Client: The target is a bacterial DUF971 domain-containing protein: MIGCKSLQLKRLQRSSPNQISLQWDDGHLGITSLRTLRDACPCAGCKGETVLFQTYVPPPADTEIPGRYVLKGAETIGNYAMRLIWEDGHQEGIYTWEHLRSLCECEECIGRRRWQK

The starting minibinder is: NPLNPNNYFGAVVTELAAFDEWMVEFAPDGYRLYFRIRARRGSRRVEREGFIYSDSVEEIRRILRRIARRARRALQ

Predicted starting complex, target first:
């Protein structure tokens, strides 16, 4: 299978207080709300996954926490991901470019996910 | 061998995150960064945009940090 090439992000934009837009090198122009981005954090704490012999149960998501949905920054992780840093102090999520692409909420991507016969 | 723009986005986000609106775009050749920022505080506002021609993440970050610092000062 030859179609497995790395996704490359061409443009990243905060287009409103609650949304980012992402243009990919295949020409797709996507959008993702900061709420979706934060709620889809892939870290073990946000997923509630068991680590070793102890299970950590994360607190419920709470939109009343100040800064939970405010992006403070990011760190590059190799050439395949970014760690997102939130104003509430959360910074454990490492978002691969593939994960970011999967979170697109443009009309085309939402339509494809809902399409059934 | 062109630079991989994916190596830069995290660093650029960190320098621009404080602004209400921002955008960065890398040219396909990997040497030109276009940026734009906007912010308001009360009756003050700032808008900045431009190009940075560099193949160094450290240089790009340093230039953006200087731009951001000046923009924040203009909002005070």
């Amino acid at each position: 299978m030859i179609g497995c090439k790395s996704l490359q992000l061409k443009r990243l934009q905060r287009s409103s207080p609650n949304q980012i837009s992402l243009q990919w090198d295949d020409g797709h122009l996507g959008i993702t709300s900061l709420r979706t981005l934060r709620d889809a954090c892939p870290c073990a704490g946000c997923k509630g996954e068991t680590v070793l012999f102890q299970t950590y149960v994360p607190p419920p998501a709470d939109t009343e926490i100040p800064g939970r949905y405010v992006l403070k920054g990011a760190e590059t992780i190799g050439n395949y991901a970014m760690r997102l840093i939130w104003e509430d102090g959360h910074q454990e999520g490492i978002y691969t470019w593939e994960h970011l692409r999967s979170l697109c909420e443009c009309e085309e991507c939402i339509g494809r996910r809902r399409w059934q016969k | 061998n062109p630079l991989n723009p994916n190596n830069y986005f995290g660093a650029v986000v960190t320098e621009l995150a404080a602004f209400d609106e921002w955008m960065v775009e890398f040219a396909p050749d990997g040497y030109r960064l276009y940026f734009r920022i906007r912010a308001r505080r009360g009756s003050r506002r700032v808008e900045r945009e431009g190009f940075i021609y560099s193949d160094s993440v450290e240089e790009i970050r340093r230039i953006l940090r200087r731009i951001a610092r000046r923009a924040r000062r203009a909002l005070q």

Consultant: All structures here are modelled, so every effect on binding is a prediction rather than a measurement.

Client: The first trial is M23F, in the binder's first strand. What happens?

Consultant: Predicted binding is greatly reduced. The binder's M23 lies against target R11 and Q13, but with phenylalanine no reliable bound arrangement emerges. A rigid ring may fit poorly between those long polar side chains.

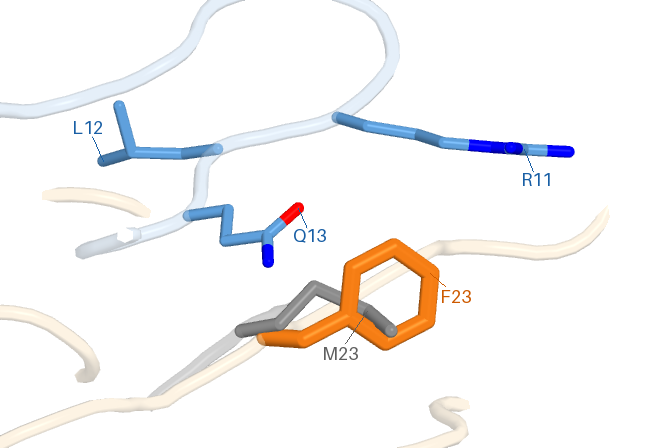
M23F near target R11, L12 and Q13, with the old side chain gray, the new one orange and target residues blue. The close-ups each come from a single predicted structure, whose polar contacts are dashed; the discussion ignores those that don't recur across predictions.

Client: What about V24D, next along the strand?

Consultant: The modelled interaction gets much weaker. Binder V24 pairs its backbone with target L12 and rests its side chain against that leucine. The aspartate variant has no dependable placement, plausibly because burying a charge there is costly and aspartate favors strands less than valine does.

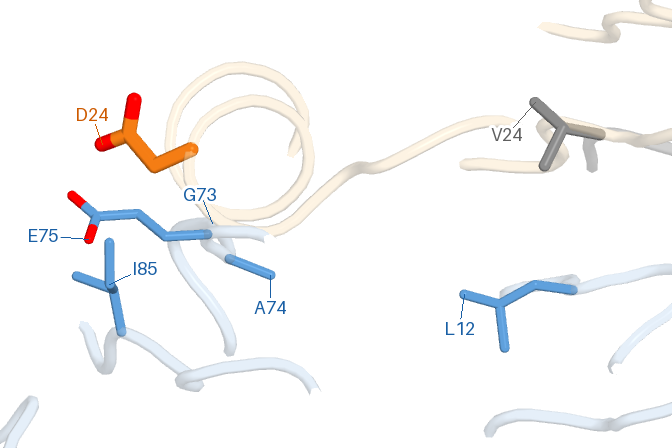
V24D overlaid on the earlier pose, with target L12, G73, A74, E75 and I85.

Client: And T14V, in the first helix?

Consultant: That swap is computed to be strongly unfavorable. Binder T14 hydrogen-bonds to the backbone of target A74. Valine has nearly the same shape but no hydroxyl, so losing that bond probably explains why the complex becomes uncertain.

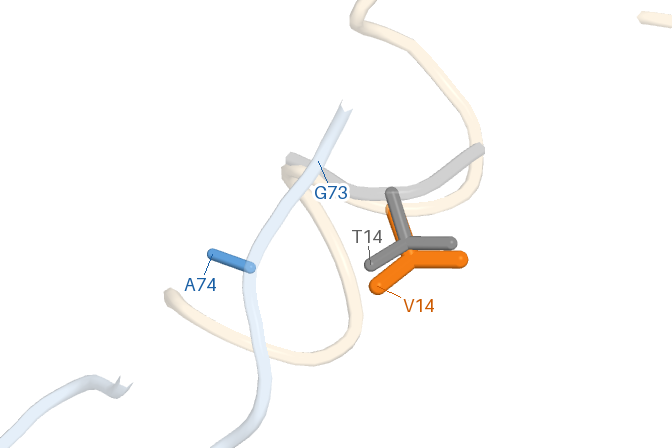
T14V beside target G73 and A74.

Client: How does G10D fare in the same helix?

Consultant: Predicted binding is reduced. Binder G10 only grazes target A74, E75, T76 and M82, and aspartate keeps no consistent contact. The binder also loses N7's backbone hydrogen bond to target T76 and V13's contact with target G73. The carboxylate may be too bulky here, or unwelcome near E75.

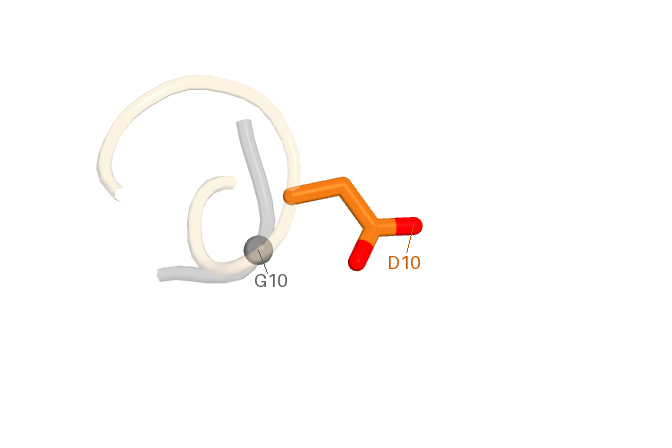
G10D in an overlay of the two designs, with no target residue near enough to draw.

Client: What does N6D do, earlier in that helix?

Consultant: It weakens the modelled interaction sharply, leaving no trustworthy pose. Binder N6 hydrogen-bonds to the backbone of target L7 and L9 and touches Q8 and W97. Aspartate is similar in size, but adds a charge and lacks the amide's hydrogen-bond donor, which this site probably needs.

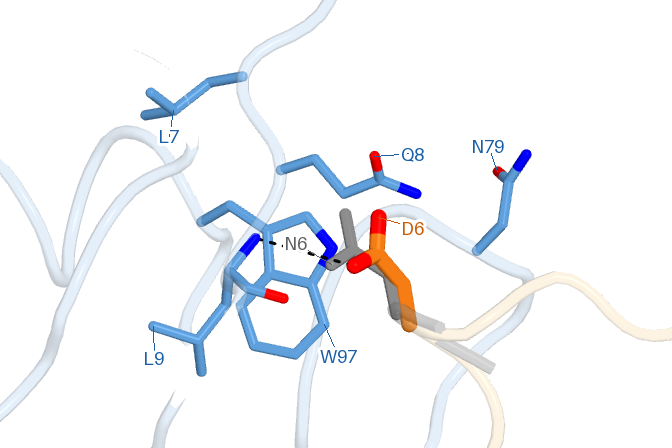
N6D among target L7, Q8, L9, N79 and W97.

Client: And D20F, at the start of the first strand?

Consultant: Predicted binding falls steeply, and the binder's placement becomes unclear. Its D20 only brushes target R14, so the contacts don't explain such a large loss. Aspartate might help shape the turn into the strand.

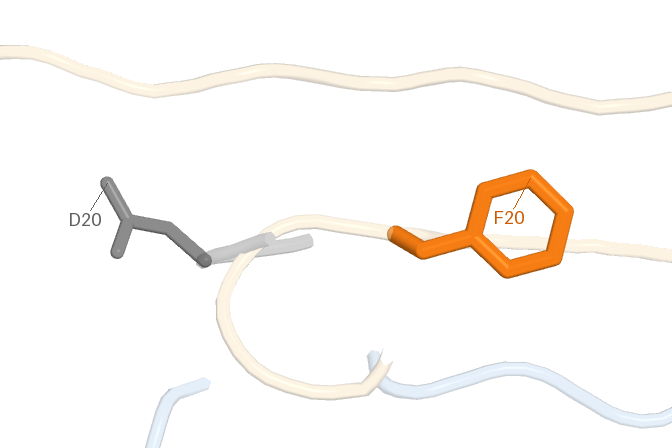
D20F overlaid on the earlier pose, with no target residue near enough to draw.

Client: What comes of G10A in the first helix?

Consultant: Predicted binding is improved, and this becomes the current lead. Alanine settles against target A74, E75, T76 and M82, which glycine hardly reached. Binder V13 gains contact with target L71, while binder F9 loses target K10. A neutral methyl probably fills a small space that cannot take aspartate, and alanine also favors a helix.

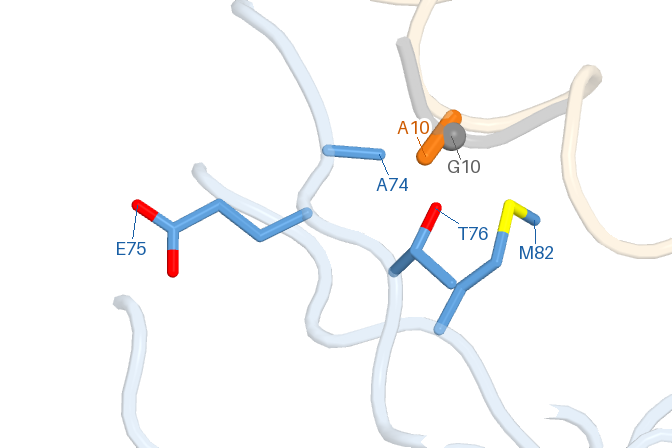
G10A with target A74, E75, T76 and M82.

Client: What does M23F do with A10 in place?

Consultant: The modelled interaction is weaker than the current lead's. Methionine's contacts with target R11 and Q13 disappear, phenylalanine finds no lasting partner, and the binder sits differently. The ring seems ill-suited in both backgrounds.

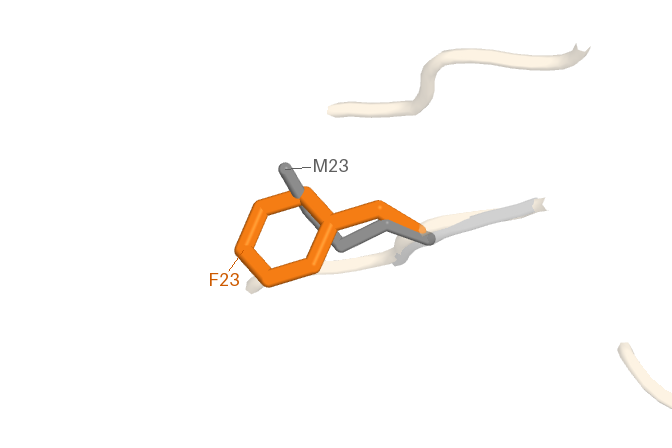
M23F in an overlay of the two designs, with no target residue near enough to draw.

Client: How about F9L, in the first helix?

Consultant: It is computed to be highly unfavorable, with no convincing complex. Binder F9 nestles against target L9, L12 and W97. Leucine is also hydrophobic, but probably cannot cover that patch as a broad aromatic ring does.

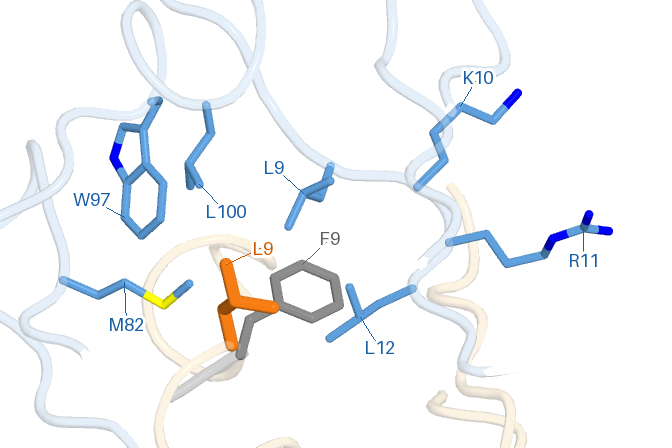
F9L with target L9, K10, R11, L12, M82, W97 and L100.

Client: And E25Y, in the first strand?

Consultant: Predicted binding drops a long way. In the current lead, binder E25 lies along target R11 and forms a salt bridge with it. Tyrosine removes the negative charge and adds bulk, and either could explain why no clear pose remains.

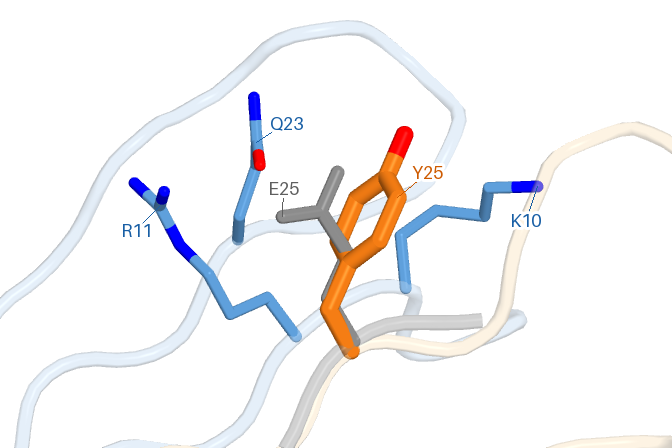
E25Y overlaid on the earlier pose, with target K10, R11 and Q23.

Client: What is the effect of N6Q in the first helix?

Consultant: The modelled interaction gets much stronger, so N6Q/G10A is now the current lead. Glutamine keeps the hydrogen bond to target L9's backbone and the contact with W97, gives up the bond to L7, and picks up Q8.

Elsewhere, binder F9 regains target K10, binder T14 meets target G73, and binder F19's backbone hydrogen-bonds to target R14. Binder V13 leaves target L71, G73 and A74. Unlike aspartate, glutamine keeps a neutral amide, and its extra length may let the helix seat better.

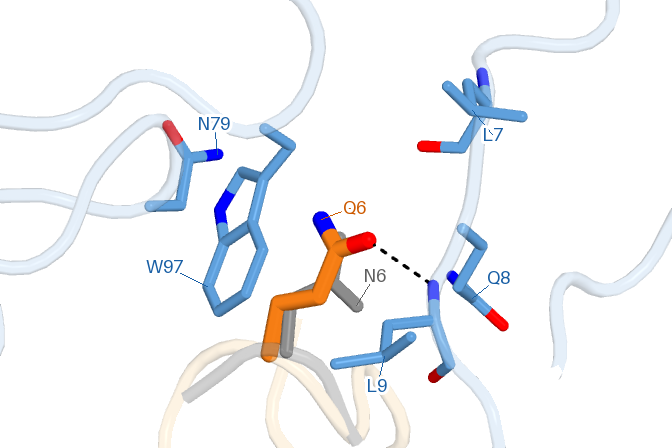
N6Q among target L7, Q8, L9, N79 and W97.

Client: How does V24I do in the first strand?

Consultant: Predicted binding is far lower. Valine's backbone pairing and side-chain contact with target L12 are lost, the binder adopts another pose, and isoleucine has no stable contact. Together with V24D, this suggests a site that is selective for size as well as hydrophobicity.

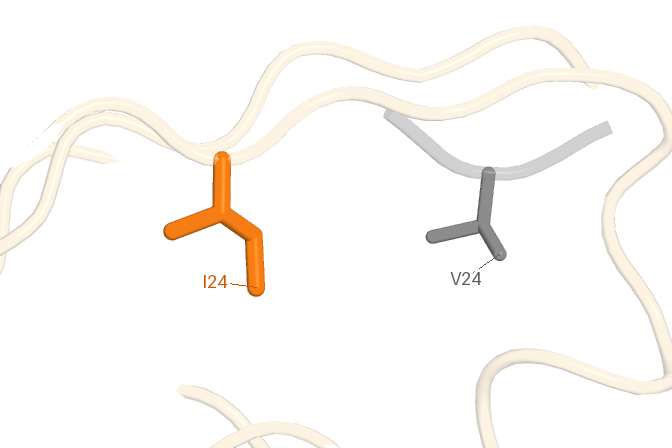
V24I in an overlay of the two designs, with no target residue near enough to draw.

Client: And M23E beside it?

Consultant: Predicted binding is essentially unchanged, and the current lead keeps methionine. Glutamate lies against target R11 and Q13 just as methionine does, with no salt bridge appearing. Given the phenylalanine results, a flexible, unbranched stem seems to matter more than charge.

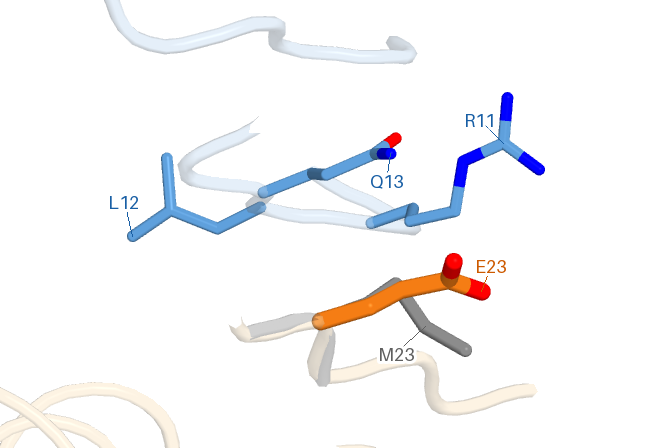
M23E near target R11, L12 and Q13.

Client: What happens with F9P in the first helix?

Consultant: The swap is computed to be unfavorable. Binder F9 now touches target L9, K10, R11, L12 and W97, whereas proline holds none of them and the binder is repositioned. As with leucine, the missing aromatic surface is a likely cause, and proline may also distort the helix.

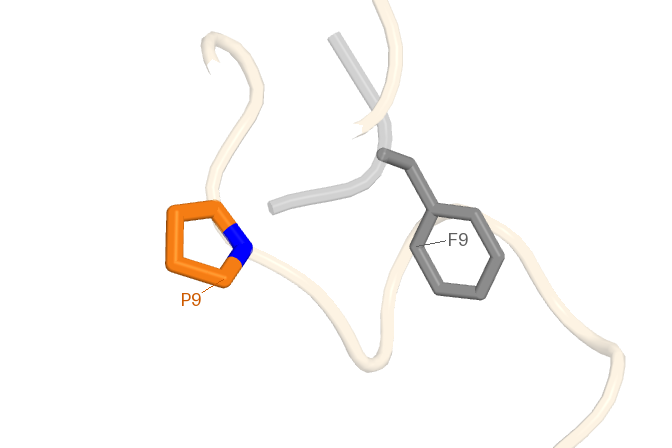
F9P in an overlay of the two designs, with no target residue near enough to draw.

Client: What about F26L, further along the first strand?

Consultant: The modelled interaction weakens, although both residues pair their backbone with target K10. Binder V13 regains target G73 and A74, binder T14 loses G73, and binder R36 moves away from the similarly charged target R11. These shifts don't clearly explain the loss, though the ring may support the binder's own fold.

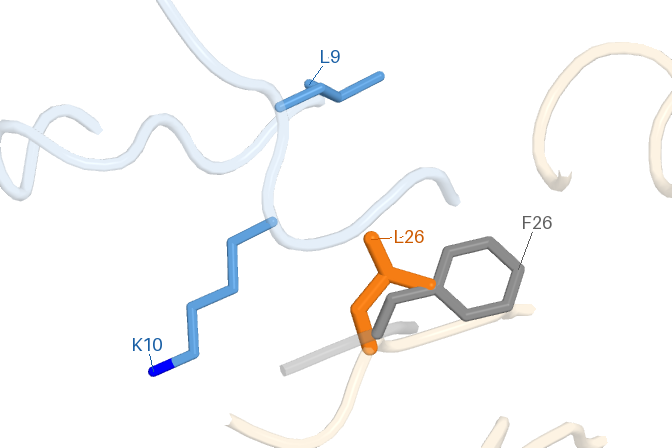
F26L beside target L9 and K10.

Client: And N7L, in the first helix?

Consultant: Predicted binding is reduced. Leucine keeps the backbone hydrogen bond to target T76 and adds contact with N79. Binder V13 regains target L71, G73 and A74, and binder R36 moves away from target R11. However, binder T14 loses target G73 and binder F19 loses its bond to target R14. The helix may be seated less well despite the added contacts.

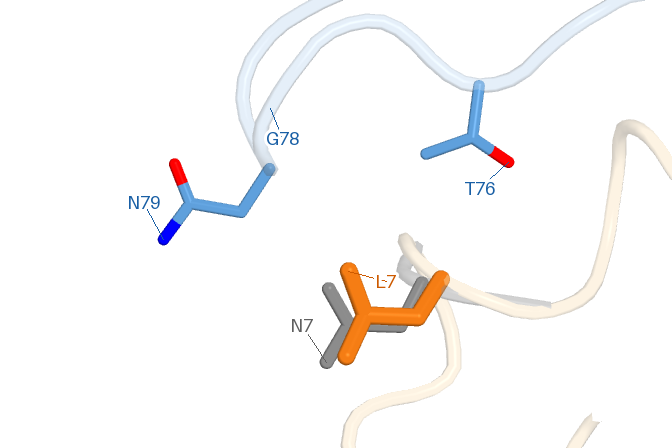
N7L with target T76, G78 and N79.

Client: Which design is best overall?

Consultant: The one carrying N6Q/G10A, with far better predicted binding than the start and a confidently modelled interface. Its sequence is: NPLNPQNYFAAVVTELAAFDEWMVEFAPDGYRLYFRIRARRGSRRVEREGFIYSDSVEEIRRILRRIARRARRALQ

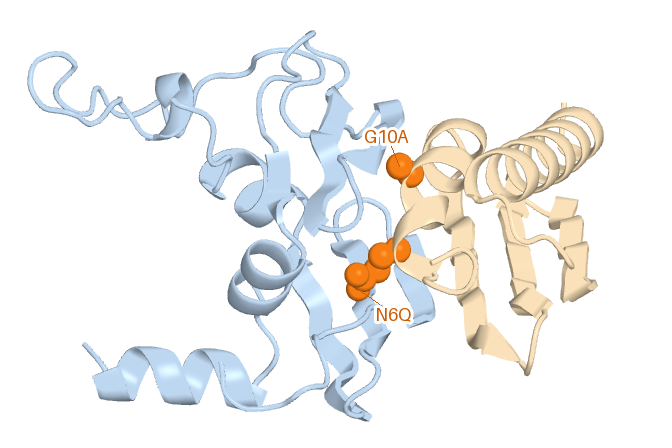
The final complex, with the target pale blue, the binder pale orange and side chains that differ from the start as orange spheres.

Client: So what does this target want from a binder?

Consultant: The predictions favor a strand and a helix working together. The binder's strand pairs W22, V24 and F26 with the backbone of target R14, L12 and K10. It does best with a compact valine at 24, a flexible methionine or glutamate at 23, and glutamate at 25 beside target R11. Keeping D20 and F26 is also favored, for less clear reasons.

On the binder's helix, the predictions favor glutamine's neutral amide at 6 for target L9's backbone, asparagine at 7, and an aromatic ring at 9 against target L9, L12 and W97. They also favor a small alanine at 10 and threonine's hydroxyl at 14 for target A74's backbone.

They argue against aspartate at binder positions 6, 10 and 24, the tested aromatic rings at 20, 23 and 25, proline at 9, and leucine at 7, 9 or 26. Even conservative-looking swaps such as T14V and V24I carry large predicted costs.